# A minibinder on the helices of MobC

The surface this binder covers is a long strip of helices and an adjoining loop, where hydrophobic and polar side chains mingle. It belongs to the plasmid mobilization relaxosome protein MobC from Weeksellaceae. The 77-residue binder lays two helices along it.

Target sequence: MRDKFIQIRVSEKEKNEFLKIASERELSLTDLILTDVLKLRDKTKHRKIMNLLNQENFDYSKVSTNINQVAKYVNTNQKIDENTLKEFNNLLRELIILKNKANDLAYKYVMEL

Starting binder: MKKKEDKKELKEAFREMAKAADEFVNTFDRMIKVFKKFLESGGKGREKYAEKLRKVIKQEDKQEEKMEEARKKMEKR

Computed backbone of the complex, before any changes:
Amino acid sequence: MRDKFIQIRVSEKEKNEFLKIASERELSLTDLILTDVLKLRDKTKHRKIMNLLNQENFDYSKVSTNINQVAKYVNTNQKIDENTLKEFNNLLRELIILKNKANDLAYKYVMEL
Amino acid sequence: MKKKEDKKELKEAFREMAKAADEFVNTFDRMIKVFKKFLESGGKGREKYAEKLRKVIKQEDKQEEKMEEARKKMEKR
Repeated sequence: MRDKFIQIRVSEKEKNEFLKIASERELSLTDLILTDVLKLRDKTKHRKIMNLLNQENFDYSKVSTNINQVAKYVNTNQKIDENTLKEFNNLLRELIILKNKANDLAYKYVMEL
Repeated sequence: MKKKEDKKELKEAFREMAKAADEFVNTFDRMIKVFKKFLESGGKGREKYAEKLRKVIKQEDKQEEKMEEARKKMEKR
């Protein structure tokens, strides 16, 4: 929550340079200063996204293992019943959902650069 | 004779679908690894990994289409 105020006195030339850089980067002046001077906002965003990618929500290895187990089951039993196909389709849907979540994060973060 | 051929076609169609799904999972795994490297990169590496990330996402989309095509073939049989 940003409820504190910082006020600095600058020359007119310095003010115009800050405003120009902020405009070029499509940032507010506050966000420009936080990003370039403190670098806390970029590091916090990176850490947050990294944590999301490492969490169980992005654990596709379990989905991959289950896909391979269903494939082995079908090969061993030489048949595909309705429940086995339904389970396999659910795993594919989970994988696509995970892919879409990861891609949305990637596009959002890359676009902000 | 017919039933033997139908079982063979069904088994082959499922193997193709499972193979496409496995290839997609491997590409998604690579996308996540590249994304993590992008997040860890500083100045020099950032543009490099951003470009790699865009390319692997394109490959994901193409492989998802292959996976869906294989799934639809399985359902029609």

Every structure and outcome here is computed, and none has been checked by experiment. Each round edits the running best and is compared with it.

## Along helix 1

Round 1 combines Asp22→Glu, Asp29→Leu and Lys36→Ala in the binder's first helix, and predicted binding is about the same. Glu22 reaches the target's Ile67. Leu29 still rests on the target's Tyr60 but cannot hydrogen-bond to it, while Ala36 gives up lysine's packing and its hydrogen bond to the target's Asn54. Neither bond seems essential, though gains may mask losses. The starting design stays.

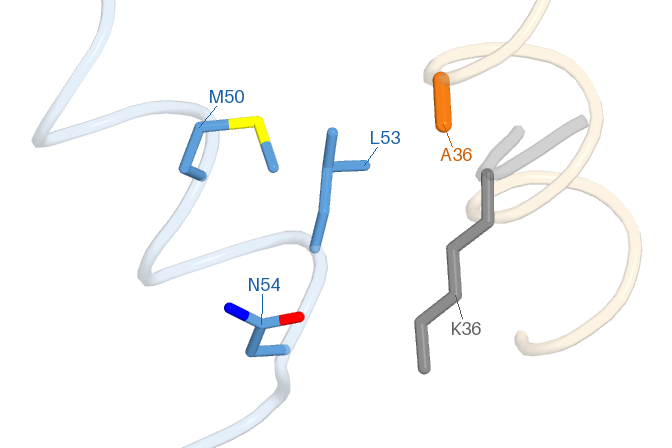
Lys36→Ala, with the old side chain in gray, the new one in orange and the target's Met50, Leu53 and Asn54 in blue. Only one of the repeated predictions is pictured each time, with dashes for its possible hydrogen bonds; the text follows the consensus of the predictions, so the two can differ.

Round 2 tries Phe14→Asp and Lys36→Met in helix 1 with Asp61→Trp in helix 2, and the design is predicted to bind far worse. Phe14 sits among the target's Ala71, Val74, Ile80 and Phe88, whereas aspartate holds only Ile80. Met36 makes little contact, Trp61 forfeits a salt bridge to the target's Lys99, and the binder shifts. A charge in a hydrophobic pocket is a plausible culprit, but the edits cannot be separated.

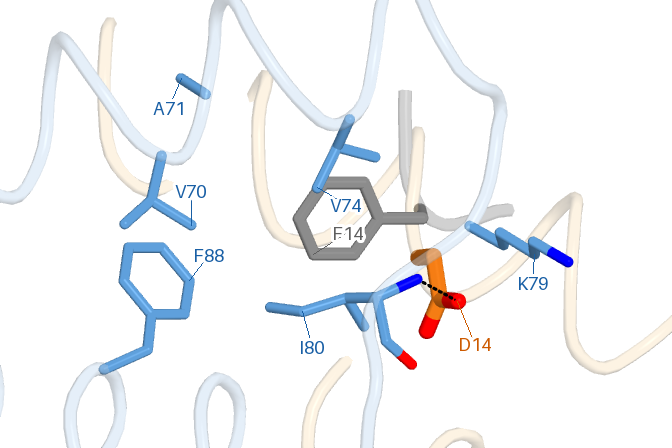
Phe14→Asp beside the target's Ala71, Val74, Ile80 and Phe88.

Round 3 makes Lys36→Phe alone, and the model predicts worse binding. The ring keeps lysine's contacts with the target's Met50 and Leu53 but loses the bond to Asn54. Alanine lost that bond too without an overall penalty, so the contacts do not fully explain the drop.

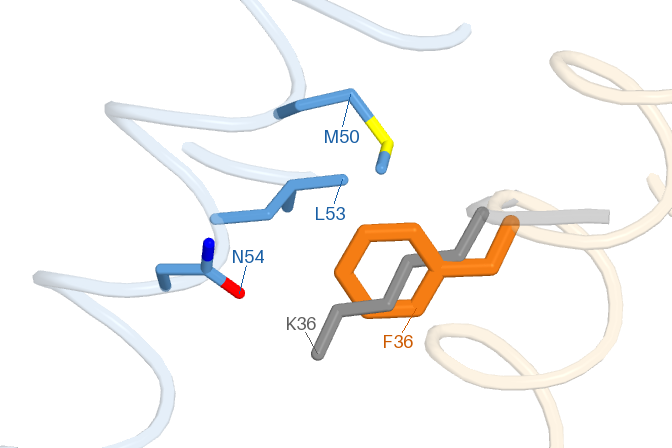
Lys36→Phe against the target's Met50, Leu53 and Asn54.

## The tip of helix 2 and the rings of helix 1

Round 4 brings Glu75→Asn, near the end of helix 2, with no real change in predicted binding. Glutamate only grazes the target's Asn89, and asparagine finds no lasting partner, as expected at the fringe of an interface. The edit is not kept.

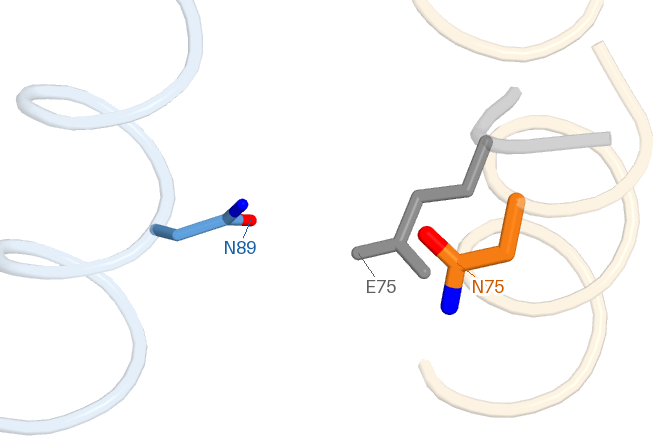
Glu75→Asn near the target's Asn89.

In round 5, Phe28→Ile in the middle of helix 1 leaves predicted binding roughly level. Phenylalanine spans the target's Tyr60, Leu95, Leu98, Lys99 and Ala102, while isoleucine reaches only Leu95 and Lys99. A smaller hydrophobic side chain apparently suffices, but Phe28 stays.

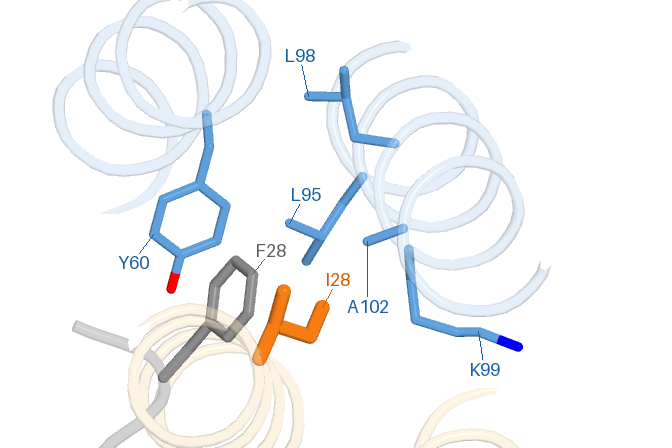
Phe28→Ile among the target's Tyr60, Leu95, Leu98, Lys99 and Ala102.

With Phe35→Trp, round 6 is predicted to bind far worse. Phe35, late in helix 1, nestles among the target's Ile49, Leu53, Leu105 and Ala106. With tryptophan the model cannot place the binder reliably, which suggests that the double ring is too bulky for this pocket.

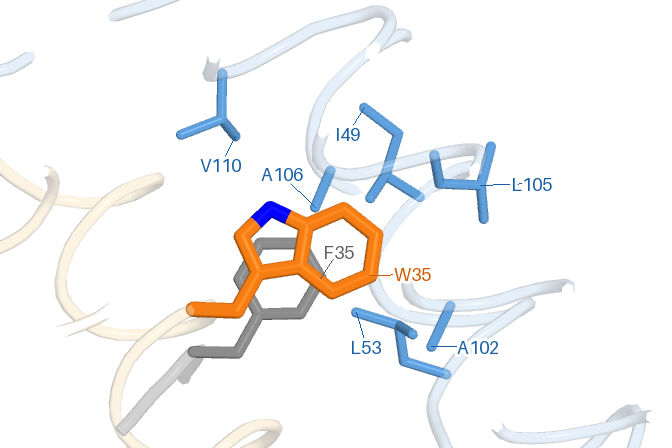
Phe35→Trp beside the target's Ile49, Leu53, Leu105 and Ala106.

## The two ends of the interface

Round 7 pairs Leu39→Arg and Glu40→Asp at the end of helix 1 with Arg71→Asn in helix 2, and predicted binding is worse. Arg39 keeps the target's His46 and Met50 but loses Ile49. The shorter Asp40 and Asn71 draw away from the target's Met50 and Asn89, respectively. Each edit thins the packing, so any could contribute.

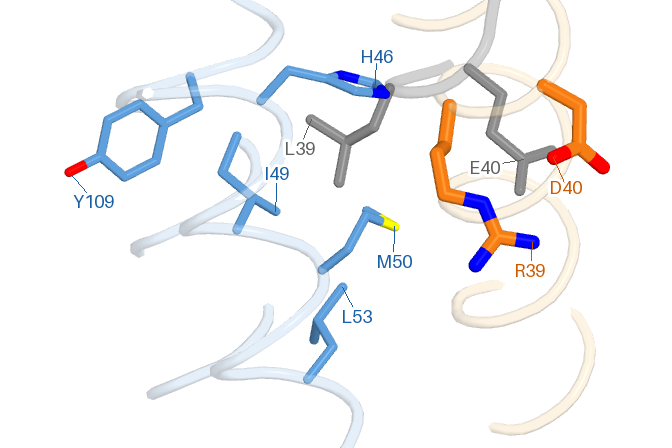
Leu39→Arg and Glu40→Asp near the target's His46, Ile49 and Met50.

Round 8 introduces Phe14→Leu, Phe35→Met and Leu39→Ile, and the prediction holds about steady. Leu14 retains only the target's Val74, Met35 keeps its Leu53, Leu105 and Ala106, and Ile39 preserves all of leucine's partners. Staying hydrophobic probably makes these swaps tolerable, although new hydrogen bonds from the binder's Arg46 may compensate. None is carried forward.

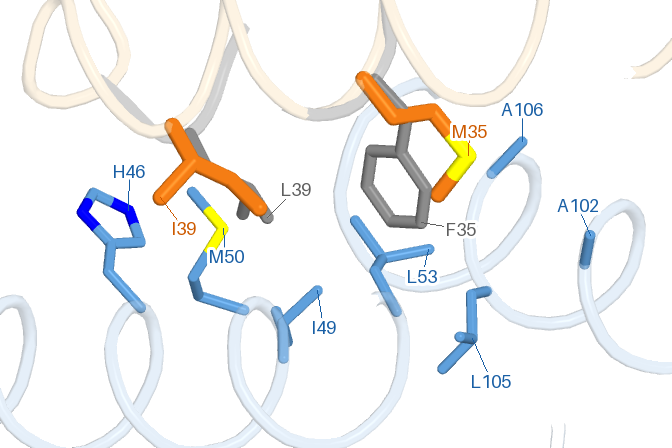
Phe35→Met and Leu39→Ile by the target's Ile49, Met50, Leu53 and Leu105.

Round 9 makes Lys11→Leu, early in helix 1, and the design is predicted to bind better. Lysine hydrogen-bonds to Gln78 in the target's loop; leucine instead lies against both Gln78 and Lys79. The binder's Arg15 also gains a hydrogen bond to the target's Asn75. The wider packing may help, as may removing a positive charge near the target's Lys79. This becomes the running best.

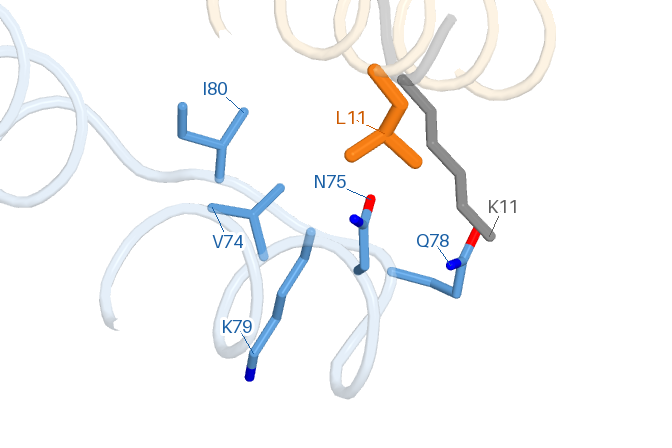
Lys11→Leu beside the target's Asn75, Gln78 and Lys79.

Predicted binding worsens in round 10, with Phe14→Ser. The small, polar serine merely brushes the target's Val74 and Ile80, and the binder's Leu10, Leu11 and Arg15 each lose a contact. This single edit suggests that hydrophobic bulk at position 14 steadies the whole end of the helix.

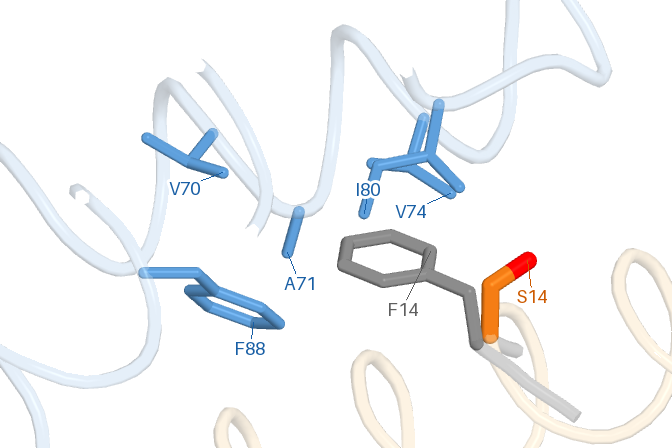
Phe14→Ser among the target's Ala71, Val74, Ile80 and Phe88.

Round 11 tests Phe35→Asn, which is predicted to bind far worse. Of the ring's four target partners, asparagine keeps only a faint touch on Leu53. Together with the tryptophan and methionine variants, this points to a pocket that needs a hydrophobic side chain of the right size.

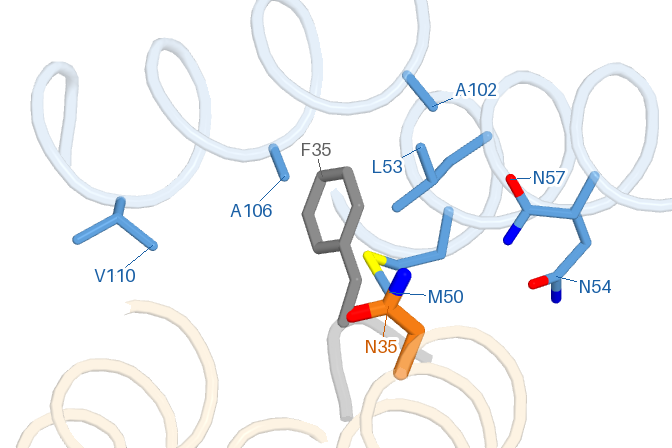
Phe35→Asn near the target's Leu53, Ala102 and Ala106.

Round 12 joins Phe14→Tyr, Phe35→Asn and Arg54→Leu, and again the model predicts far worse binding. Both phenylalanine pockets are altered, along with a helix 2 residue that skims the target's Val110, and no dependable arrangement emerges. Asn35 was already costly alone, so little can be learned about the other two edits.

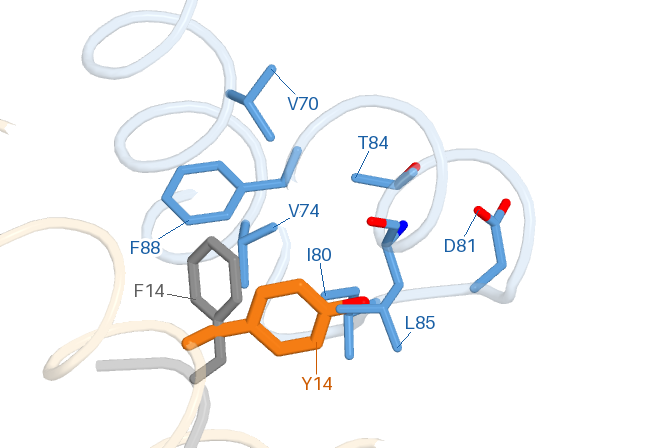
Phe14→Tyr, laid onto the earlier design's pose, near the target's Val74, Ile80 and Phe88.

## The central stretch and its neighbours

Round 13 combines Val25→Met, Lys36→Phe and Glu75→Asn, and the result is predicted to bind better. Midway along helix 1, Val25 touches only the target's Leu95 in the running best. The longer, flexible methionine adds Tyr60, Ser64 and Ile67, and its backbone hydrogen-bonds to Tyr60. Phe36 covers the target's Met50, Leu53 and Asn54, while Asn75 stays peripheral.

On the starting design, Phe36 alone was predicted to be worse and Asn75 neutral. Met25 is therefore the likeliest contributor, but it is never tested alone. All three edits join Leu11 in the running best.

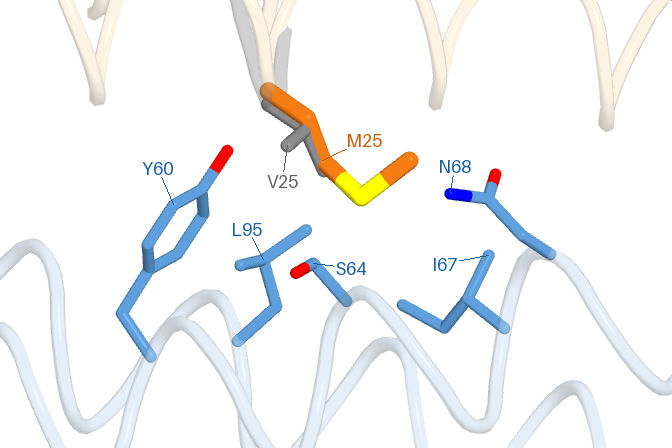
Val25→Met among the target's Tyr60, Ser64, Ile67 and Leu95.

Round 14, with Phe28→Trp, Ile32→Leu and Phe36→Tyr, is predicted to bind worse. Trp28 and Leu32 keep their predecessors' partners, and Tyr36 hydrogen-bonds to the target's Asn54. The binder's Met25 loses the target's Leu95, perhaps through crowding by tryptophan, but the contacts offer no clear explanation.

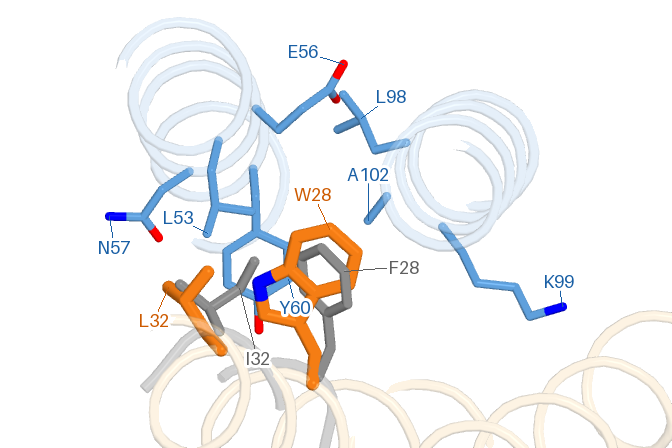
Phe28→Trp and Ile32→Leu along the target's Leu53, Asn57, Tyr60 and Lys99.

Leu39→His in round 15 also gives worse predicted binding. Histidine keeps the target's Met50 and hydrogen-bonds to its Tyr109, but leaves His46 and Ile49. Arginine likewise lost Ile49 while isoleucine kept it, so hydrophobic packing here seems worth more than a new polar bond.

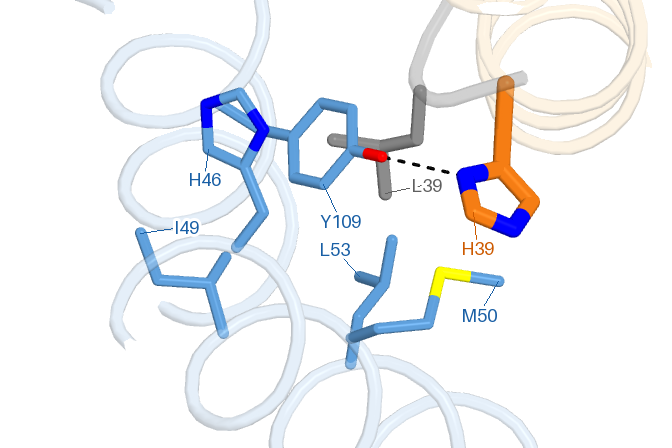
Leu39→His among the target's His46, Ile49, Met50 and Tyr109.

Round 16 makes Phe36→Arg with Glu64→Met and Met67→Leu in helix 2, and the model expects worse binding. Arg36 hydrogen-bonds to the target's Asn54 but releases Leu53. Met64 cannot form glutamate's salt bridge to the target's Lys99, and Leu67 moves from the target's Ile96 to Leu92. Lost packing and lost charge pairing could both matter.

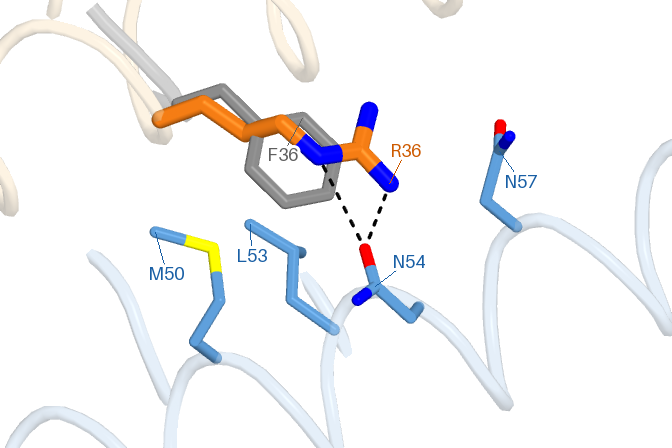
Phe36→Arg near the target's Met50, Leu53 and Asn54.

## The rim by the target's loop

Round 17 tries Leu10→Lys, early in helix 1, and predicted binding is essentially unchanged. Both side chains touch the target's Ile80, lysine presumably through its carbon chain with its charge left in water. Leu10 stays.

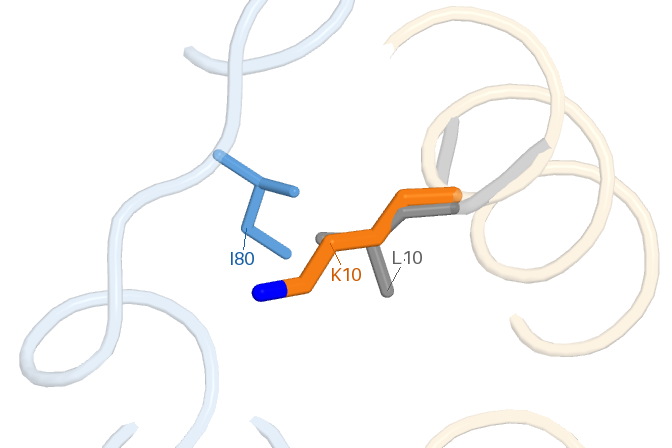
Leu10→Lys beside the target's Ile80.

## The whole interface

The overall best is the round 13 design, carrying Lys11→Leu, Val25→Met, Lys36→Phe and Glu75→Asn. It is predicted to bind far better than the start, with a confidently modelled interface.

Final binder: MKKKEDKKELLEAFREMAKAADEFMNTFDRMIKVFFKFLESGGKGREKYAEKLRKVIKQEDKQEEKMEEARKKMNKR

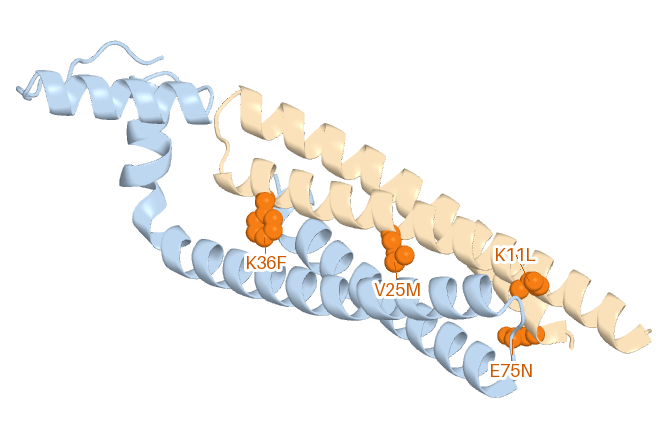
The final complex, with the target pale blue, the binder pale orange and the changed side chains as orange spheres.

The predictions favor a hydrophobic face on helix 1, anchored at binder positions 14, 35 and 39. Phenylalanine suits the first two and leucine the third, while leucine, methionine and isoleucine, respectively, are tolerated together. They also favor leucine at 11 against the target's loop and, less certainly, methionine at 25 reaching the target's Tyr60 and Ile67.

Binder positions 10 and 75 look forgiving, 28 accepts a smaller hydrophobic residue, and phenylalanine at 36 depends on context. On helix 2, the acidic residues facing the target's Lys99 seem worth keeping, though none is tested alone. The predictions argue against polar or charged side chains at the three anchors, against tryptophan at 35, and against trading their packing for a hydrogen bond.